# A nanobody against the CRISPR-associated endoribonuclease Cas2

The nanobody covers a surface of Pseudomonadota Cas2 made of a largely charged helical face, a short strand, and loops that mix aromatic, aliphatic and polar side chains.

Target sequence: MNLYSKYLVCYDIENNKTRTKFFEKMKDFGLQPIQKSVFYGFLNQAEFNSVRKLAFELLAASNDKCIFMKCNISPEEFKQQFIGYDNFIFLEPDGYETI

Starting nanobody: QLQLVETGGGLVKPGGSLRLSCVVSGFKIIGNFMAWVRQAPGKELEWVSDILSIAGEKYYADSVKGRFTISTDNAKNTLYLQMSSLKPEDTAVYYCAREAGGSKGEYDYWGQGTQVTVSS

The predicted pose of the binder on its target:
């Protein structure tokens, strides 16, 4: 059984190089940016454990902050909570293929 | 090889319109904050607008709000800037750029720029 949970990841990272590395790593795990310093997406348990470990290692010796929130609502229900967004596209585990 | 190529600049009279294009290769624009940044002669770089097209999020500098519209064609991996009601103050070289880590003011890839001149 392929068990994916939905996560919101919010962070505040001071150093520019650290912030860029974190941003790119979140995309590598299949999370999508939805605002500056906010990611959303689908992670199975192994992926979530890996993301948490990465965040701990990258941010542990700093004033940086990161919050992981498991989202129990559907993506459609989550989208109903949006204000100020237009033409939002969800990336799901089966991928979004471009060009 | 990463490449950002701007086109669409030119000479236009005040009140006129131009549409700038930026064709991107080497990465997908949909998952990145993409920006337009300009530099007027003798001035510092000025952020104009950025977009996170996957979320439909768009932002504008106060100086261009209501006159400029940023957009993308994700299938063509192309960023646009529709400029209307152009003023002499809009005269600048316009650059397409990717915002490093989604941070305004931090750009890791740049185009070569396209000249926009607004003059009577």
């Amino acid at each position: 059984m392929n068990l994916y949970s939905k996560y919101l990841v919010c962070y505040d990272i001071e150093n520019n190089k650290t912030r860029t590395k974190f941003f790119e790593k979140m995309k590598d795990f299949g999370l999508q940016p939805i605002q500056k310093s906010v990611f959303y997406g689908f992670l199975n348990q192994a992926e979530f454990n890996s993301v948490r470990k990465l965040a701990f290692e990258l941010l542990a010796a700093s004033n940086d902050k990161c919050i992981f929130m498991k989202c129990n609502i559907s993506p459609e229900e989550f989208k109903q909570q949006f204000i100020g967004y237009d033409n939002f596209i969800f990336l799901e585990p089966d991928g979004y293929e471009t060009i | 090889q990463l490449q950002l190529v701007e086109t669409g600049g030119g000479l236009v009279k005040p009140g006129g319109s131009l549409r700038l294009s930026c064709v991107v290769s080497g990465f997908k624009i949909i998952g990145n904050f993409m920006a337009w940044v300009r530099q007027a002669p003798g001035k510092e770089l000025e952020w104009v607008s950025d977009i996170l097209s996957i979320a439909g999020e768009k932002y504008y500098a106060d100086s261009v709000k209501g006159r400029f519209t940023i957009s993308t064609d994700n299938a063509k991996n192309t960023l646009y800037l529709q400029m209307s009601s152009l003023k002499p103050e809009d005269t600048a070289v316009y650059y397409c750029a990717r915002e490093a880590g989604g941070s305004k003011g931090e750009y890791d890839y740049w185009g070569q720029g396209t000249q926009v001149t607004v003059s009577s």

All structures and outcomes here are computed rather than measured, so read each effect on binding as a prediction. Numbering is sequential along each chain, with no antibody scheme, and residues belong to the binder unless assigned to Cas2. Each design is built on and compared with the reference, the best design so far.

## The CDR2 contact and its neighbouring loops

Problem: Is Glu57Asp tolerated without loss of affinity?

Solution: No, predicted affinity falls. Glu57 in CDR2 rests against Cas2 Tyr85, while the variant has no reliably modelled pose. The shorter acid probably offers the ring less surface.

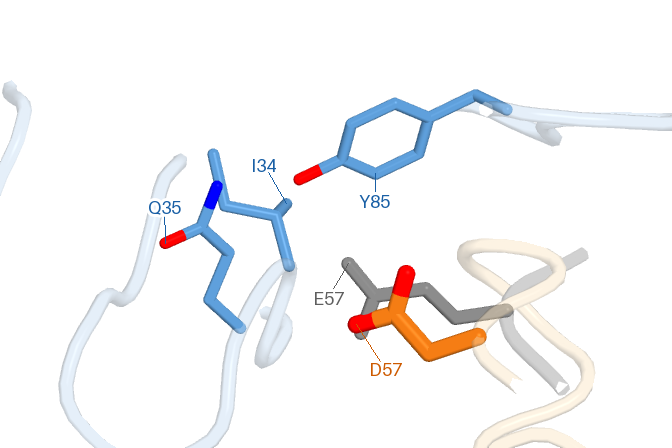
Glu57Asp beside Cas2 Ile34, Gln35 and Tyr85, with the old side chain gray, the new one orange and target residues blue. Here and below, any dashes link polar atoms that lie close in one sampled model; only those that persist from model to model count as bonds in the text.

Problem: Predict the effect of Asn32Asp with Leu52Asp on complex formation.

Solution: It is predicted to be disfavoured. Asn32 in CDR1 hydrogen-bonds to Cas2 Lys27, and Leu52 in CDR2 covers Cas2 Pro33 and Ile34. The variant's placement is uncertain, but burying a charge against that nonpolar patch is a plausible cost.

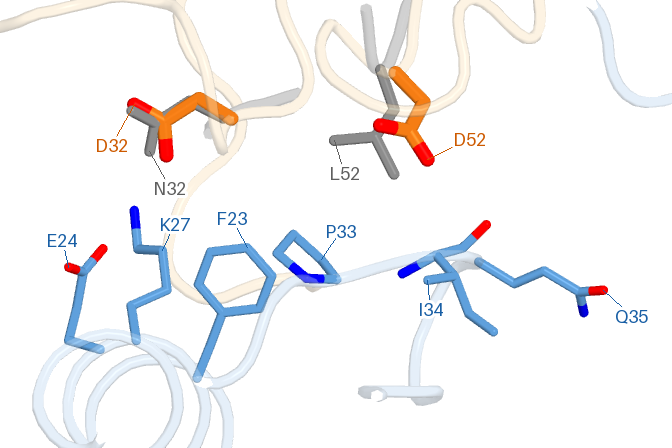
Asn32Asp and Leu52Asp laid onto the reference pose, near Cas2 Lys27, Pro33 and Ile34.

Problem: Does Glu57Trp with Glu106Asp tend to improve or spoil binding?

Solution: It improves predicted binding, and this design becomes the reference. Trp57 keeps the contact with Cas2 Tyr85 and adds Cas2 Lys36. In CDR3, Glu106 hydrogen-bonds to Cas2 Asn16, which the shorter Asp106 only brushes. Elsewhere, Gly56 gains a backbone hydrogen bond with Cas2 Asp86, and Arg98 no longer sits near the like charge of Cas2 Lys27. The broad indole may drive the gain, though neither substitution is tested alone.

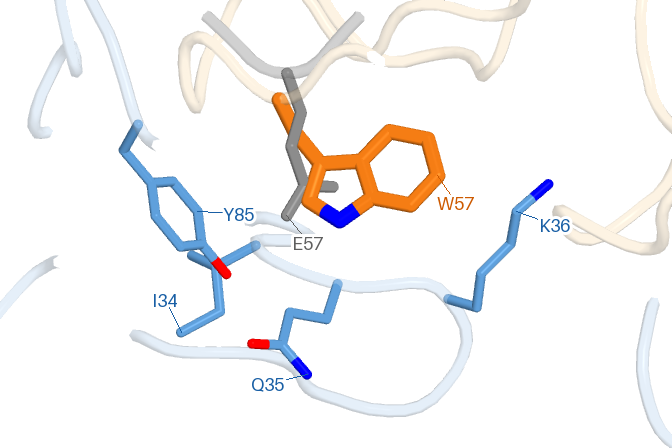
Glu57Trp beside Cas2 Lys36 and Tyr85.

## CDR3 at the helix, CDR2 at the strand and loops

Problem: Is binding preserved, improved or reduced following Gly101Tyr?

Solution: Predicted binding is greatly reduced. Gly101 in CDR3 lightly contacts Cas2 Arg19, Thr20, Phe23 and Lys36. With tyrosine no dependable complex emerges, suggesting too little room for a ring.

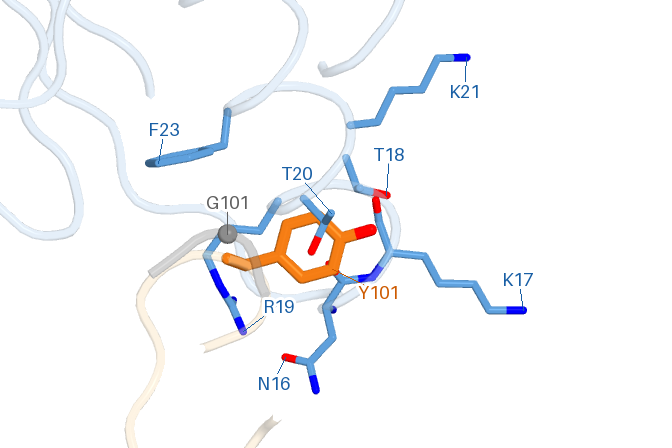
Gly101Tyr laid onto the reference pose, near Cas2 Arg19, Thr20 and Phe23.

Problem: Explain what Leu52Asn with Ala55Gly does to binding.

Solution: The pair severely impairs modelled binding and leaves the pose unresolved. Leu52 covers Cas2 Pro33 and Ile34, while Ala55 nestles against Cas2 Ile34, Tyr85 and Phe88. Both substitutions remove nonpolar surface from CDR2, which may explain the loss.

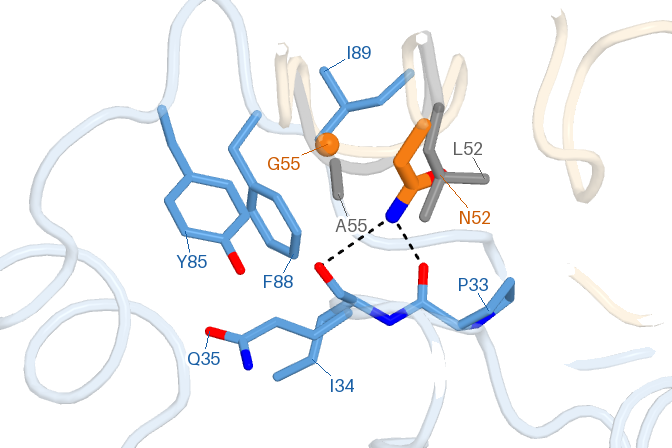
Leu52Asn and Ala55Gly with Cas2 Pro33, Ile34, Tyr85 and Phe88.

Problem: Is Ala55Gly with Trp57Tyr tolerated without loss of affinity?

Solution: Yes, predicted affinity is about unchanged, and the reference stays. Gly55 gives up alanine's packing and skims the Cas2 loop from Asp86 to Ile89. Tyr57 retains Cas2 Lys36 but not Cas2 Tyr85. The contacts do not explain why this costs so little, but the result points to Leu52Asn as the likelier cause of the previous loss.

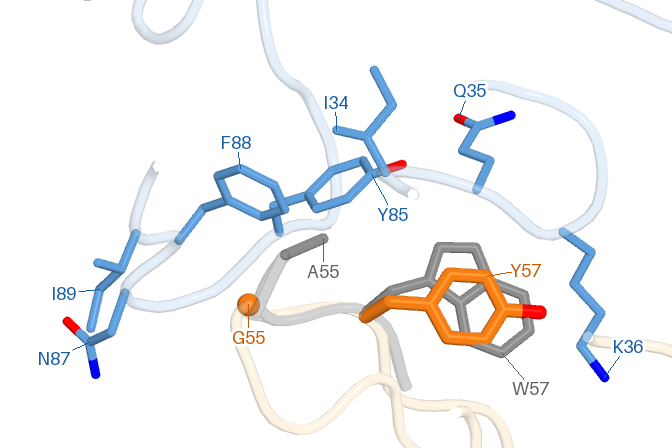
Ala55Gly and Trp57Tyr with Cas2 Lys36, Tyr85 and Phe88.

Problem: Predict how Ile54Leu with Gly101Ile affects complex formation.

Solution: It is predicted to be strongly disfavoured, with no trustworthy pose. Ile54 in CDR2 lies against Cas2 Gln32 and Leu91 and pairs its backbone with Cas2 Ile89. Leucine might disturb that fit, but crowding of the helix by Ile101 could suffice, as tyrosine there suggests.

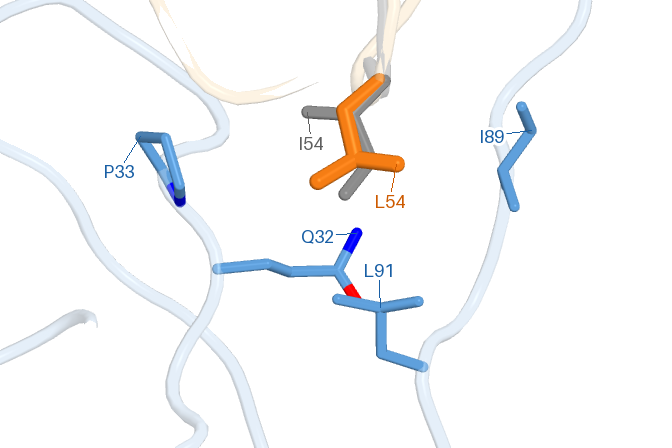
Ile54Leu laid onto the reference pose, near Cas2 Gln32, Ile89 and Leu91.

Problem: Does Ala100Ser with Gly101His tend to help or spoil binding?

Solution: It is expected to spoil it badly. Ala100 only grazes Cas2 Thr20, and Gly101 faces the same helix. The variant cannot be placed reliably, and bulk at position 101 is again the main suspect.

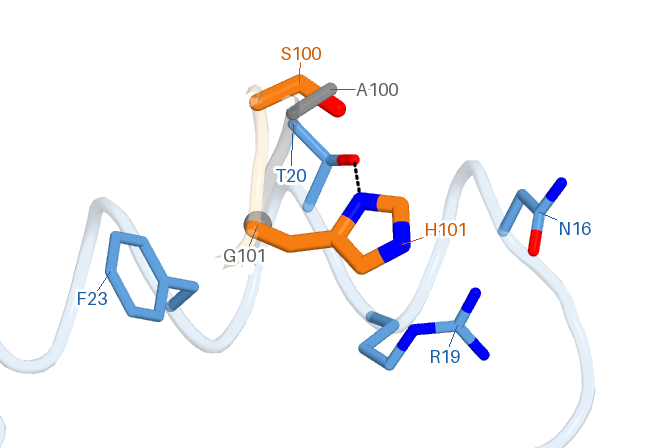
Ala100Ser and Gly101His beside Cas2 Arg19, Thr20 and Phe23.

Problem: Is binding preserved, improved or reduced following Ala55Gly with Ser103Gly?

Solution: It is reduced in the prediction. Gly55 again trades packing for glancing contacts. In CDR3, Ser103's hydrogen bond to Cas2 Arg19 disappears, and Gly103 takes over Gly102's backbone bond to Cas2 Lys36. Since Ala55Gly is tolerated alongside Trp57Tyr, losing the serine probably matters more.

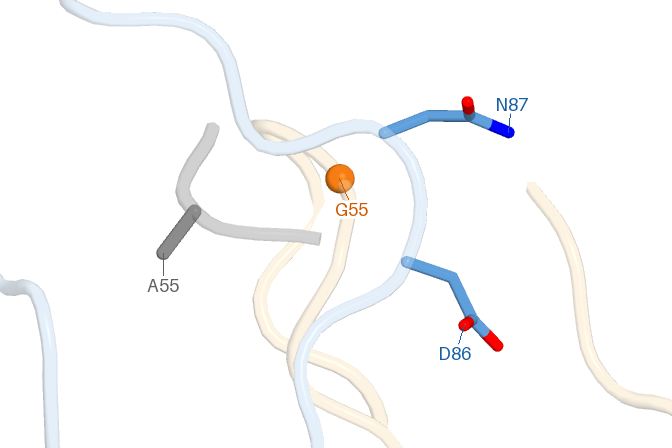
Ala55Gly near Cas2 Asp86 and Asn87, with the old binder laid onto the new pose.

Problem: Explain the effect of Trp57Asp with Ala100Gln on binding.

Solution: Computed binding is sharply impaired, and the pose is uncertain. Aspartate removes the indole that lies against Cas2 Lys36 and Tyr85, echoing Glu57Asp. Glutamine may also crowd Cas2 Thr20, which Ala100 just reaches.

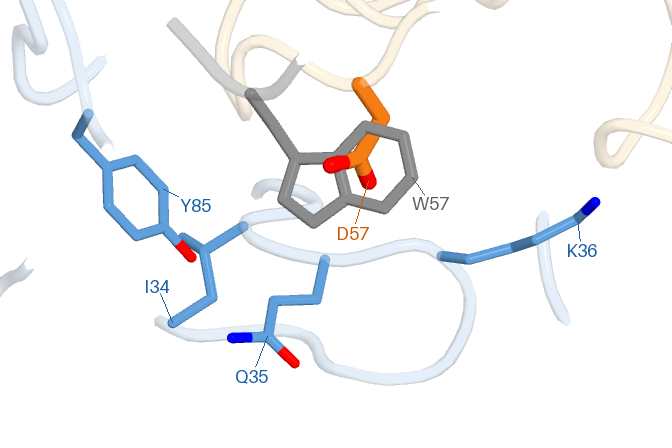
Trp57Asp beside Cas2 Lys36 and Tyr85.

## CDR1 and the centre of the site

Problem: Can the binder accept Phe33Tyr with Ser103Asp without losing affinity?

Solution: No, predicted affinity drops steeply, with no credible pose. Phe33 in CDR1 sits against Cas2 Phe23, Gln35 and Lys36, where an added hydroxyl may not fit. Aspartate would seem to suit Ser103's partner, Cas2 Arg19, but the two effects cannot be separated.

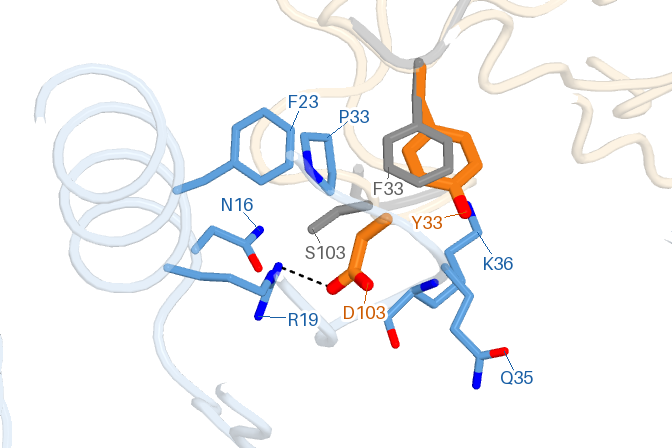
Phe33Tyr and Ser103Asp with Cas2 Arg19, Phe23, Gln35 and Lys36.

Problem: Predict the outcome of Leu52Gln with Asp106Tyr for complex formation.

Solution: It is predicted to be heavily disfavoured, and the binder's position is unclear. Glutamine is another polar replacement for the leucine on Cas2 Pro33 and Ile34. Asp106 makes only slight contact with Cas2 Asn16 and Thr20, although a ring there could add its own cost.

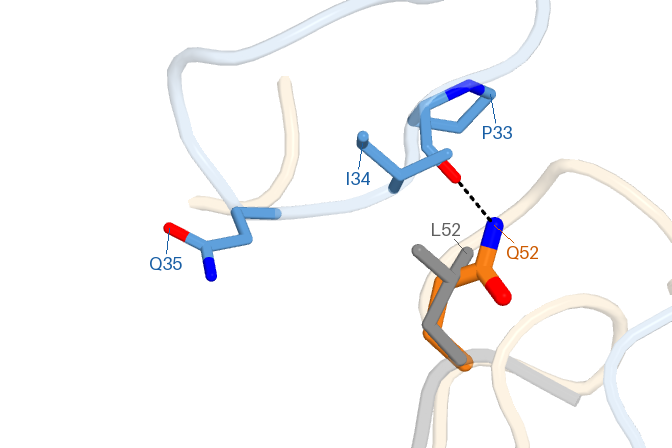
Leu52Gln beside Cas2 Pro33, Ile34 and Gln35.

Problem: Would Ala55Ile with Ala100His improve or spoil binding?

Solution: It spoils predicted binding severely. Ala55 fits against Cas2 Ile34, Tyr85 and Phe88, and Ala100 borders Cas2 Thr20. Either larger side chain could overfill its space, though there is no reliable structure to show it.

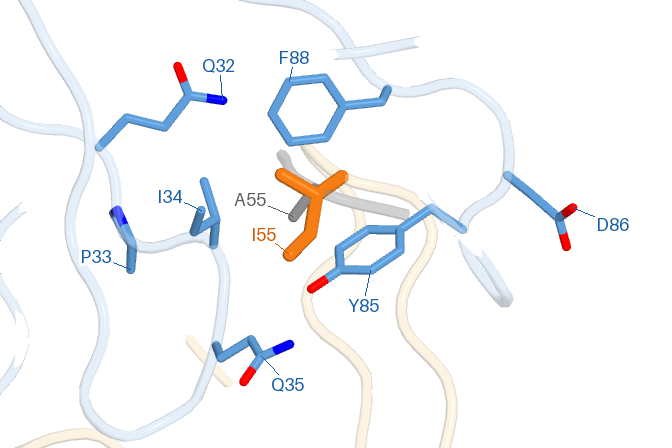
Ala55Ile among Cas2 Ile34, Tyr85 and Phe88.

Problem: Is binding preserved, improved or reduced after Ser53Gly with Trp57Arg?

Solution: Modelled binding is much reduced, with no settled pose. Ser53 only brushes Cas2 Asn87 and Ile89, but glycine could loosen CDR2. Arginine replaces the indole beside Cas2 Lys36 and Tyr85 with a charge that the lysine may repel.

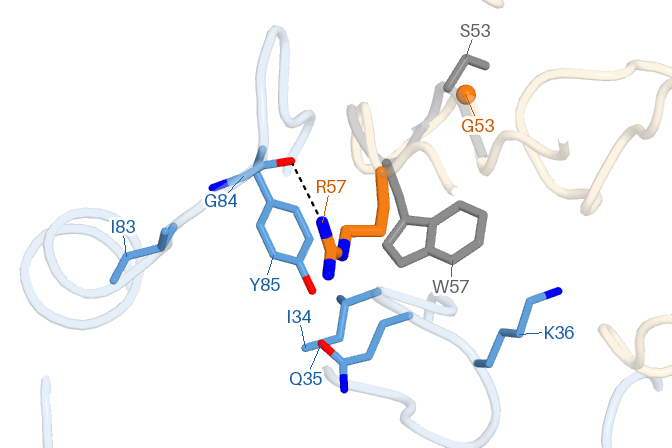
Ser53Gly and Trp57Arg with Cas2 Ile34, Lys36 and Tyr85.

Problem: Explain what Leu52Trp with Gly56His does to binding.

Solution: It greatly impairs predicted binding and leaves the geometry in doubt. Tryptophan may be too large for leucine's place on Cas2 Pro33 and Ile34. Histidine may distort the backbone through which Gly56 bonds to Cas2 Asp86.

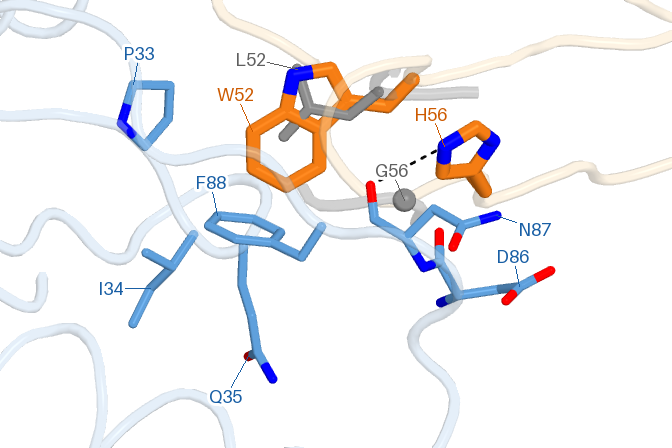
Leu52Trp and Gly56His with Cas2 Pro33, Ile34 and Asp86.

Problem: Is Gly31Leu tolerated without loss of affinity?

Solution: Yes, predicted affinity even improves, making this the reference. In CDR1, Gly31's backbone hydrogen bond to Cas2 Lys27 gives way to light leucine contacts with Cas2 Phe23, Lys27, Pro33 and Leu91. Ile54 also gains packing against Cas2 Ile89. Wider nonpolar coverage may outweigh the lost bond.

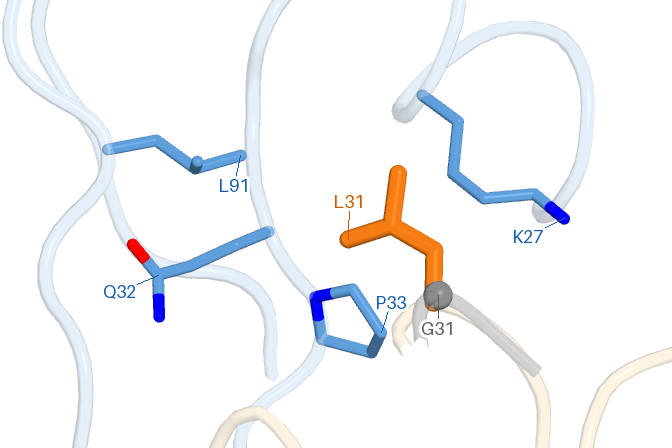
Gly31Leu near Cas2 Lys27, Pro33 and Leu91.

## Around Cas2 Tyr85 and Arg19

Problem: Predict the effect of Trp57Ile with Ser103Glu on complex formation.

Solution: It is predicted to be favoured, and both substitutions join the reference. Ile57 stays on Cas2 Tyr85 while exchanging Cas2 Lys36 for Cas2 Gln35. Glu103 lies along Cas2 Arg19 and replaces serine's hydrogen bond with a salt bridge. Arg98 also recovers the salt bridge to Cas2 Glu24 seen in the starting design. Charge pairing plausibly helps, though neither substitution is isolated.

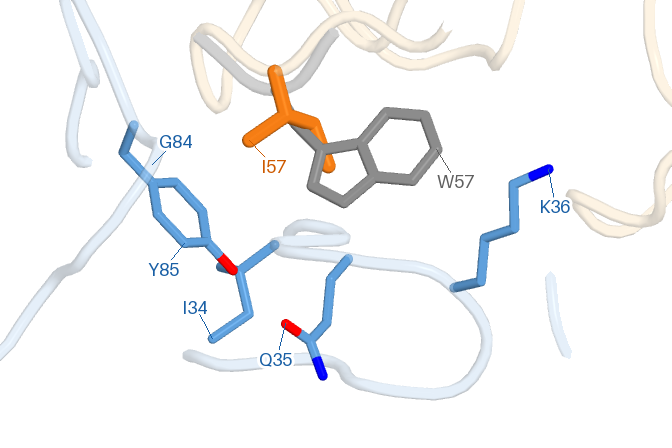
Trp57Ile beside Cas2 Gln35, Lys36 and Tyr85.

Problem: Does Gly101Glu tend to improve or spoil binding?

Solution: It spoils predicted binding, so the reference stands. Where glycine merely skirts the helix, Glu101 contacts Cas2 Phe23, hydrogen-bonds to Cas2 Tyr11 and Ser37, and forms a salt bridge with Cas2 Arg19. However, Glu103 leaves that arginine for Cas2 Lys36, and Phe33 loses its packing on the lysine. The new contacts apparently do not repay this rearrangement.

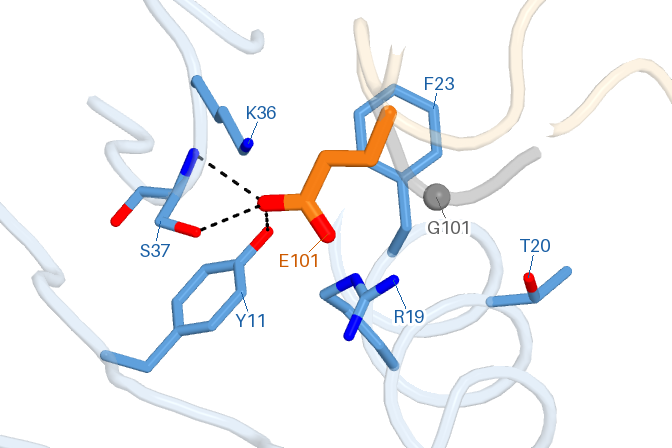
Gly101Glu among Cas2 Tyr11, Arg19, Phe23 and Ser37.

## The whole interface

The best design carries Gly31Leu, Glu57Ile, Ser103Glu and Glu106Asp. Its interface is modelled with confidence, and it is predicted to bind far better than the start.

Final sequence: QLQLVETGGGLVKPGGSLRLSCVVSGFKIILNFMAWVRQAPGKELEWVSDILSIAGIKYYADSVKGRFTISTDNAKNTLYLQMSSLKPEDTAVYYCAREAGGEKGDYDYWGQGTQVTVSS

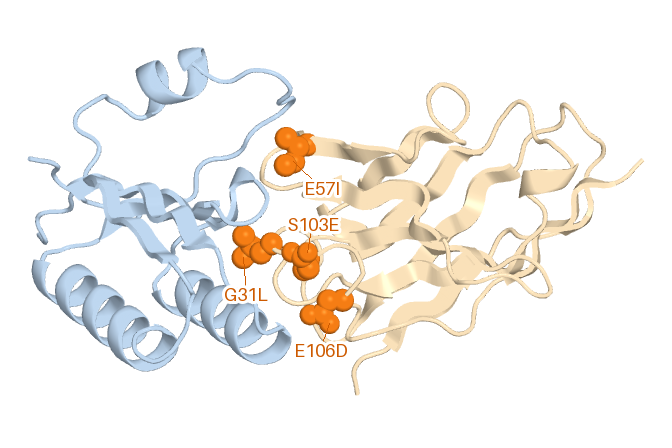
The final complex, with Cas2 pale blue, the binder pale orange and side chains that differ from the start as orange spheres.

The predictions favour a nonpolar centre, with Phe33 on Cas2 Phe23, Leu52 on Cas2 Pro33 and Ile34, Ile54 on Cas2 Ile89 and Leu91, and Leu31 nearby. They prefer a small residue at binder position 55 and an uncharged, hydrophobic one at 57, beside Cas2 Tyr85. Ile54 and Gly56 add backbone hydrogen bonds to the target loop.

Around that centre they favour complementary polar groups: Glu103 for Cas2 Arg19, Asp50 for Cas2 Lys36, Arg98 for Cas2 Glu24, and Asn32 for Cas2 Lys27. In the binder, they disfavour every tested replacement of Gly101 and, on evidence mostly from paired substitutions, polar or oversized residues at 52, charge at 57, and bulk at 55 or 100.